# Redesigning a Minibinder for a Roadblock/LC7 Domain Protein

The target is a Roadblock/LC7 domain-containing protein from a Chloroflexia bacterium.

Target sequence: MDTRLPDGNDKRTAVPRFLPPSLLMPNYQNRLRTIGRQLDLNGYRSIIVLQVDGGFIVRAVNRRTRKMELIEFSDADFPDRMIAATDARGDGERPESPSTLAPTGYEDMFRAIGRRLDHILARNVVIAEGQTALLVTGQKGEPDSGVEAFESVLDLIAITELLDEAFRLRASEQRTEERES

Starting binder, the first parent: MKKVDKEFAIEVLRRLIKIVKNSPDNSPEKRKKRRPFFSELFPEFDDDDPEVKEAQKELLKALYKKLK

The predicted pose of the binder on its target:
Amino acid sequence: MDTRLPDGNDKRTAVPRFLPPSLLMPNYQNRLRTIGRQLDLNGYRSIIVLQVDGGFIVRAVNRRTRKMELIEFSDADFPDRMIAATDARGDGERPESPSTLAPTGYEDMFRAIGRRLDHILARNVVIAEGQTALLVTGQKGEPDSGVEAFESVLDLIAITELLDEAFRLRASEQRTEERES
Amino acid sequence: MKKVDKEFAIEVLRRLIKIVKNSPDNSPEKRKKRRPFFSELFPEFDDDDPEVKEAQKELLKALYKKLK
Repeated sequence: MDTRLPDGNDKRTAVPRFLPPSLLMPNYQNRLRTIGRQLDLNGYRSIIVLQVDGGFIVRAVNRRTRKMELIEFSDADFPDRMIAATDARGDGERPESPSTLAPTGYEDMFRAIGRRLDHILARNVVIAEGQTALLVTGQKGEPDSGVEAFESVLDLIAITELLDEAFRLRASEQRTEERES
Repeated sequence: MKKVDKEFAIEVLRRLIKIVKNSPDNSPEKRKKRRPFFSELFPEFDDDDPEVKEAQKELLKALYKKLK
């Protein structure tokens, strides 16, 4: 179907009128998930995520060209990028992640990390991927209560545990939604 | 283009140095986990930029130095 042709113009072709409010929140979970999905779609590796004022700058190595690229993600762009990613799922094909630390892709890993960052009230976050571990650093807690640093070095075992926890949480949420119907 | 890449690398390294200096836990086990990771964070800049190389050296010094 073309964009506005009559022969596909019933109510089923309407763009979804809303996303759940939790998917539109500018929290780390949603922003890092979106970054991860874009990295997976474009076949990047060796990722560094630097949070800056108003968004993120991501260094990524293009697997095909082997060139280092800097990608900017403005906070204002994330709602539109979430909608576009949802629309593209019908393609169904994504390059597999080249990273041994992210066996199911950066999207899943960054979503799980983002959820934890939200829990600790993180700010000024840096995520850096090394050969055998992922570094997640920043400041945590209330902005006015002094600077408390955090540093997590996540090897593959720790990342696997993080992903397993995220899977169990999603499965639990699915059962709750089924009970309410 | 390379100037932007250099500024990015230096900012990342500055933040990491600040985190290490402010970390309350600098145990031998934690230093051992950090060491191989931090020594090769920006290998692609080694030949091109002495400022990035010096910042990496400062990060390694901070990782190994135990402040009282």

Every structure and binding effect described here was computed by a model, not measured in an experiment.

## Trial 1: Ile19Val + Glu44Lys

Ile19, in the binder's first helix, packed against target Thr137, Gly138 and Ala149. Glu44, in the second helix, formed a salt bridge with target Arg59 and touched Met68. With both substitutions, predicted binding was improved, and the pair was carried forward into a new parent.

Val19 kept Thr137 and Gly138 but exchanged Ala149 for Glu151. Lys44 gave up the salt bridge and lay only loosely near Arg59, a like charge. The binder also shifted, bringing Leu16 onto Val126, Phe42 onto Leu135 and Pro43 onto Ile48. These added nonpolar contacts may have outweighed the lost salt bridge, but the two substitutions were not separated.

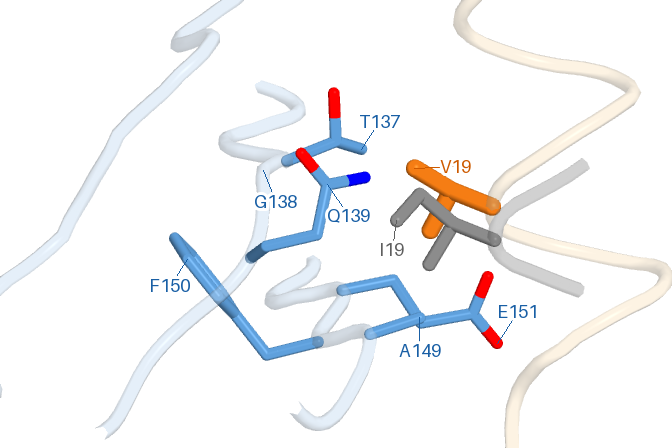
Ile19Val with the old side chain in gray, the new one in orange and target residues Thr137, Gly138, Gln139, Ala149, Phe150 and Glu151 in blue. Dashes in these pictures mark polar contacts in a single prediction; the text goes by what most predictions agree on, which may be fewer bonds.

## Trial 2: Ser23Leu

Ser23 sat in the loop after the first helix, making only slight contact with target Ala149 and Glu151. Replacing it with leucine improved predicted binding, and Leu23 was carried forward.

The new side chain packed against Ala149, Phe150 and Glu151. Contacts from Val19 and Lys66 to Glu151 were lost, including the lysine's salt bridge. The likely gain was a larger nonpolar side chain covering a surface that serine had scarcely used.

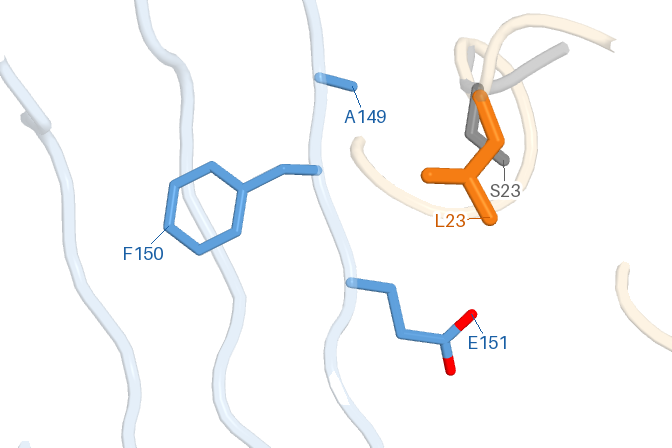
Ser23Leu beside target residues Ala149, Phe150 and Glu151.

## Trial 3: Phe8Ile + Asn26Gln

Phe8, in the first helix, packed against a broad target surface: Phe18, Ile48, Leu50, Ile57, Arg59 and Leu70. Asn26, in the loop, had no lasting target contact. Together the substitutions left predicted binding greatly reduced, so the parent stayed in place.

The model gave no reliable pose, so the new contacts could not be read. Isoleucine is nonpolar but smaller than phenylalanine and not aromatic, which may have left this surface poorly filled. Asn26Gln was not tested separately.

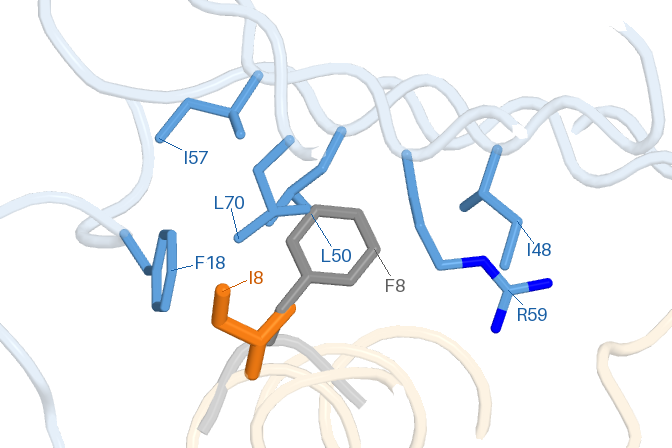
Phe8Ile with target residues Phe18, Ile48, Leu50, Ile57, Arg59 and Leu70.

## Trial 4: Arg15Asn

Arg15, in the middle of the first helix, packed against target Pro20, Leu50 and Val126, and its side chain hydrogen-bonded to the backbone of Phe18 and Gln51. After the change to asparagine, predicted binding was greatly reduced, and the parent was kept.

No dependable pose emerged. Asparagine is polar but short and uncharged, so it probably could not replace arginine's combination of packing and hydrogen bonding.

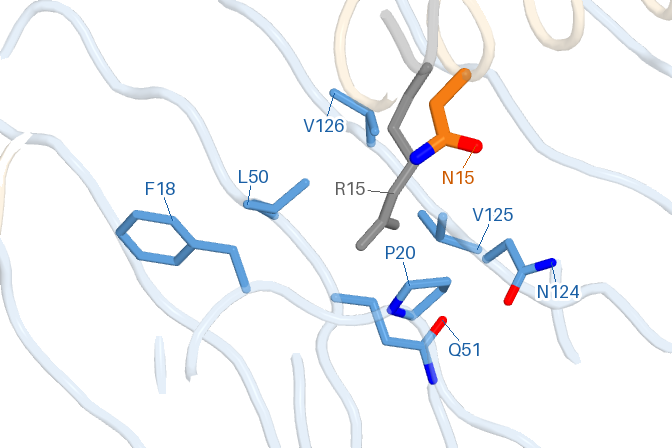
Arg15Asn with target residues Phe18, Pro20, Leu50, Gln51, Asn124, Val125 and Val126.

## Trial 5: Arg14Tyr + Phe42His

Arg14, in the first helix, had no lasting target contact. Phe42, in the second, packed against target Leu135. Predicted binding was greatly reduced by the pair, and neither substitution was kept.

The binder adopted a different pose in which neither Tyr14 nor His42 held a target contact. Histidine is more polar than phenylalanine and suits a nonpolar neighbor like Leu135 less well, although this trial alone could not assign the loss.

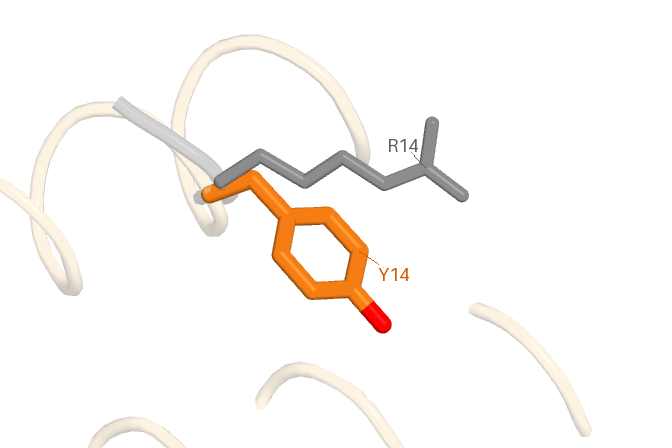
Arg14Tyr, with no target residue close enough to be drawn.

## Trial 6: Glu11Met + Pro43Gly

Glu11, in the first helix, packed against target Phe18 and Leu50. Pro43, in the second, touched Ile48 and Ala128. With both replaced, predicted binding was essentially unchanged, and the parent remained.

Met11 kept Leu50, while Gly43 made no lasting contact. As the pose shifted, Val4, Glu7 and Phe8 lost Phe18, but Asp5 gained a salt bridge with Arg59, Arg15 reached Asn124 and Val19 reached Ala149. These gains and losses may have roughly balanced.

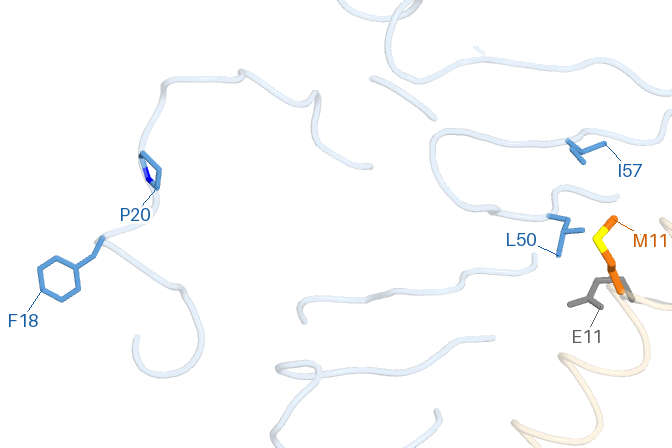
Glu11Met with target residues Phe18, Pro20, Leu50 and Ile57.

## Trial 7: Arg14Tyr + Glu40Asn

Arg14 still faced no target residue. Glu40, in the second helix, packed against target Thr132 and hydrogen-bonded to it. Predicted binding was unchanged, to a close approximation, and the parent was retained.

Tyr14 packed against target Arg12. Asn40 hydrogen-bonded through its own backbone to Gln131 and Thr132, which may have made up for the lost glutamate contacts. Because Arg14Tyr was tolerated here, Phe42His becomes the likelier cause of the loss in Trial 5.

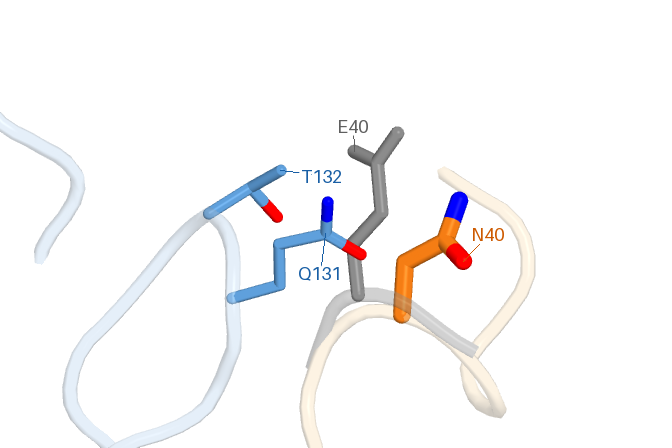
Glu40Asn with target residues Gln131 and Thr132.

## Trial 8: Val4Glu + Arg15Gln

Val4, near the start of the first helix, packed against target Phe18 and Leu70. Arg15 held the contacts described in Trial 4. The double substitution greatly reduced predicted binding, leaving the parent as it was.

Again no reliable pose was found. Glutamine is longer than asparagine but also lacks arginine's charge, a plausible weakness at position 15. The contribution of Val4Glu could not be separated.

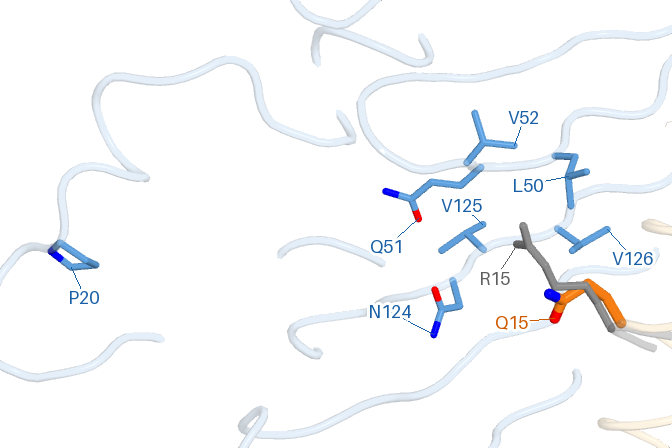
Arg15Gln with target residues Pro20, Leu50, Gln51, Val52, Asn124, Val125 and Val126.

## Trial 9: Arg15Tyr

Here Arg15, with the same packing and backbone hydrogen bonds, was the only residue changed. Predicted binding was greatly reduced, and arginine stayed in the parent.

The pose was too uncertain to interpret. Tyrosine offers size and an aromatic ring but no positive charge, so bulk alone was probably not enough at this position.

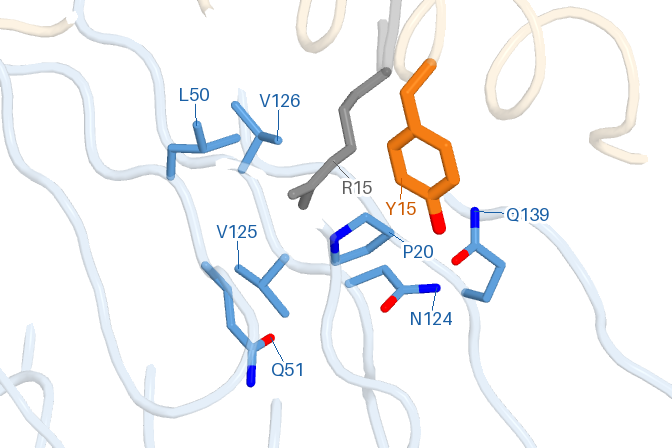
Arg15Tyr with target residues Pro20, Leu50, Gln51, Asn124, Val125, Val126 and Gln139.

## Trial 10: Leu16Gly + Glu40Asp

Leu16, in the first helix, packed against target Val126, Leu135 and Thr137. Glu40 packed against and hydrogen-bonded to Thr132. This pair left predicted binding greatly reduced, and the parent was unchanged.

No trustworthy pose resulted. Glycine has no side chain to cover the nonpolar surface that leucine had filled, a likely cost. Aspartate keeps glutamate's charge but is shorter, and its share of the loss is unknown.

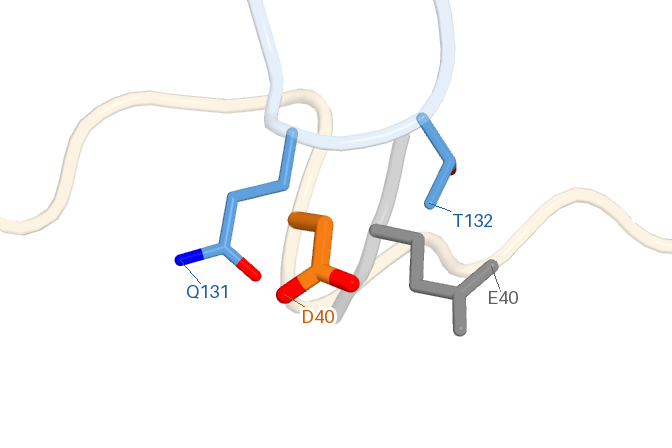
Glu40Asp with target residues Gln131 and Thr132.

## Trial 11: Arg15Lys + Pro43Lys

Arg15 made its usual contacts, and Pro43 packed against target Ile48 and Ala128. With lysine at both positions, predicted binding was greatly reduced, so the parent was kept.

Lys15 still packed against Leu50 and Val126 and hydrogen-bonded to the backbone of Gln51, but it lost Pro20 and Phe18. Lys43 had no lasting contact, and Val4, Glu7 and Phe8 also lost Phe18. Positive charge alone apparently did not replace arginine, though Pro43Lys may have contributed.

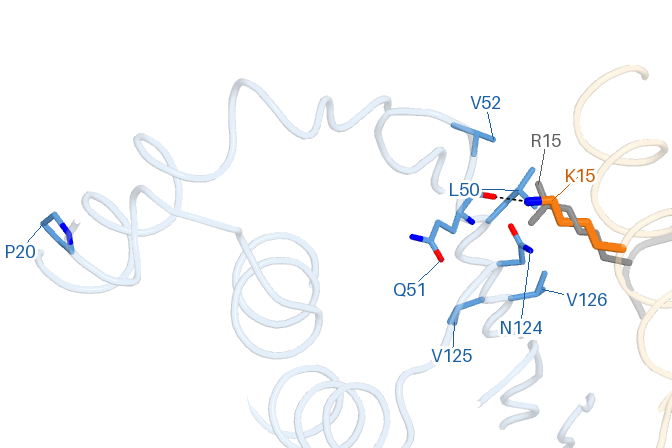
Arg15Lys with target residues Pro20, Leu50, Gln51, Val52, Asn124, Val125 and Val126.

## Trial 12: Val4Glu + Lys33Ala

Val4 packed against target Phe18 and Leu70, while Lys33, in the second helix, had no lasting target contact. Predicted binding was improved by the pair, and both substitutions were carried forward into a new parent.

Glu4 kept Leu70 but lost Phe18, and Ala33 remained without contact. Elsewhere, Glu40 gained hydrogen bonds to the backbone of Gln131 and Thr132, and Lys44 gained one to the backbone of Glu129. These may have helped, but neither substitution can be credited alone.

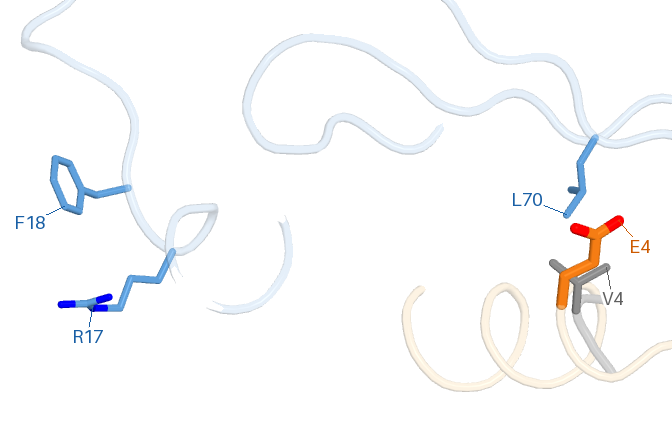
Val4Glu with target residues Arg17, Phe18 and Leu70.

## Trial 13: Asp5Met + Lys30Ala

Asp5, in the first helix, packed against target Met68. Lys30, in the second, had no lasting target contact. Predicted binding was about unchanged, and the parent remained.

Met5 packed against Arg59, Met68, Glu69 and Leu70, while Glu4 lost Leu70. Ala30 made no lasting contact. The larger nonpolar surface of methionine may have offset losses elsewhere.

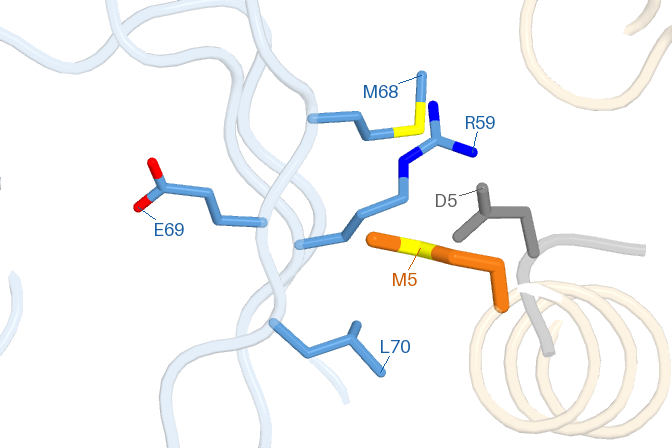
Asp5Met with target residues Arg59, Met68, Glu69 and Leu70.

## Trial 14: Glu11Met + Lys30Ala

Glu11 packed against target Leu50, and Lys30 again lacked a lasting contact. This combination greatly reduced predicted binding and was not carried forward.

Met11 moved to Ile57, and Ala30 came only slightly near target Met1. In the shifted pose, Phe8 lost Ile48 and Leu50, and Glu4 lost Leu70. Losing part of Phe8's nonpolar contact probably mattered, but the trial did not show which substitution was responsible.

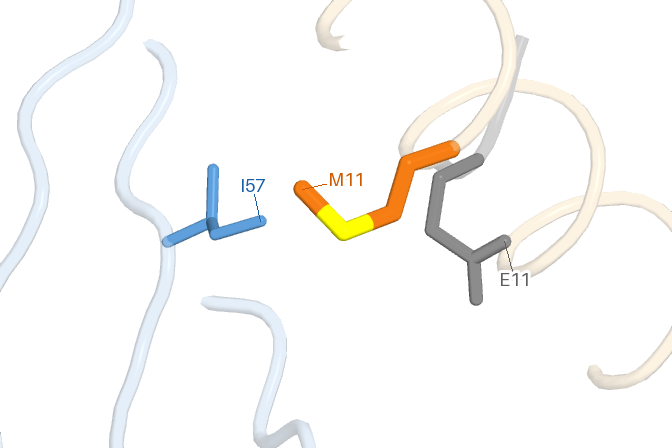
Glu11Met with target residue Ile57.

## Trial 15: Lys30Ala

Lys30, without a lasting target contact, was changed alone. Predicted binding was greatly reduced, and lysine was retained.

Ala30 only grazed Met1. Glu4 lost Leu70, and Glu40 lost its side-chain hydrogen bonds to Thr132. Those losses may have contributed, but the contacts do not explain why a residue so little engaged with the target mattered so much. Nor do they settle why the same change was tolerated beside Met5.

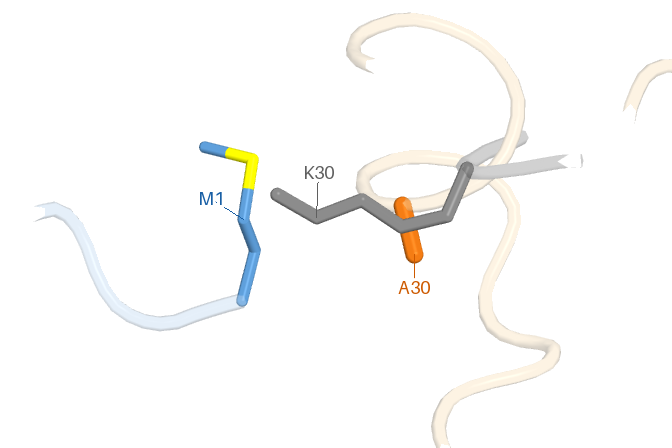
Lys30Ala with target residue Met1.

## Trial 16: Glu11Met + Arg15Asn

Glu11 packed against target Leu50. Arg15 packed against Leu50 and Val126 and hydrogen-bonded to the backbone of Gln51. Together the substitutions greatly reduced predicted binding, and the parent stood.

Met11 found no lasting contact, and Asn15 packed only against Val52. Leu16 gained Leu50 and Phe37 gained Ala128, but Phe8 lost Ile48 and Leu50. Loss of arginine's charge and reach is a likely contributor, consistent with Trial 4.

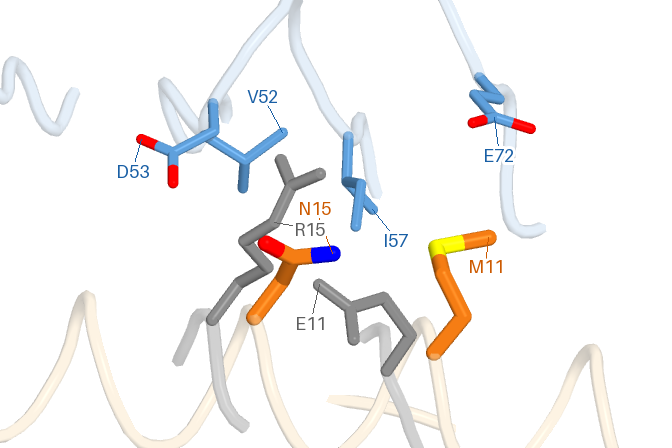
Arg15Asn and Glu11Met with target residues Val52, Asp53, Ile57 and Glu72.

## The Final Design

The best design was the parent formed in Trial 12, carrying Val4Glu, Ile19Val, Ser23Leu, Lys33Ala and Glu44Lys. Its predicted binding was greatly improved over the starting binder.

Final sequence: MKKEDKEFAIEVLRRLIKVVKNLPDNSPEKRKARRPFFSELFPKFDDDDPEVKEAQKELLKALYKKLK

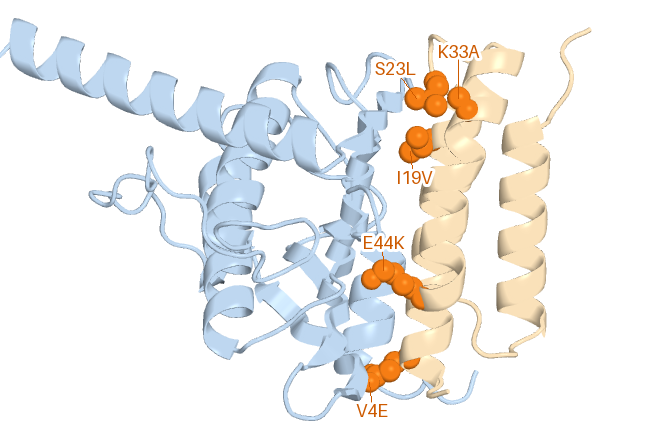
The whole final complex, with the target in pale blue, the binder in pale orange and the side chains that differ from the start as orange spheres.

## What This Target Wants from a Binder

The predictions favor a nonpolar face on the first helix. Phe8 covers Ile48, Leu50, Ile57 and Leu70, while Leu16 covers Leu135 and Thr137. Replacing either with a smaller side chain coincided with a large loss, though always alongside a second substitution. Valine serves at position 19, and leucine at position 23 has the clearest support, having improved predicted binding alone.

Position 15 calls for arginine. Asparagine and tyrosine each failed alone in the predictions, and glutamine and lysine failed in pairs. Size, polarity or positive charge by itself did not suffice.

On the second helix, an aromatic residue at position 42 looks preferable to histidine, although that inference rests on comparing two pairs. Glutamate at position 40 supplies hydrogen bonds near Thr132; asparagine was tolerated, while aspartate remains unresolved. Lysine at position 30 is best kept unless a compensating change is tested with it.

Position 11 is less certain: methionine was tolerated once, and its two poor results came with substitutions that were also harmful alone. Glutamate at position 4 and lysine at position 44 belong to favorable pairs, so their separate value is unknown. Above all, the predictions advise against shrinking the nonpolar contacts or replacing Arg15.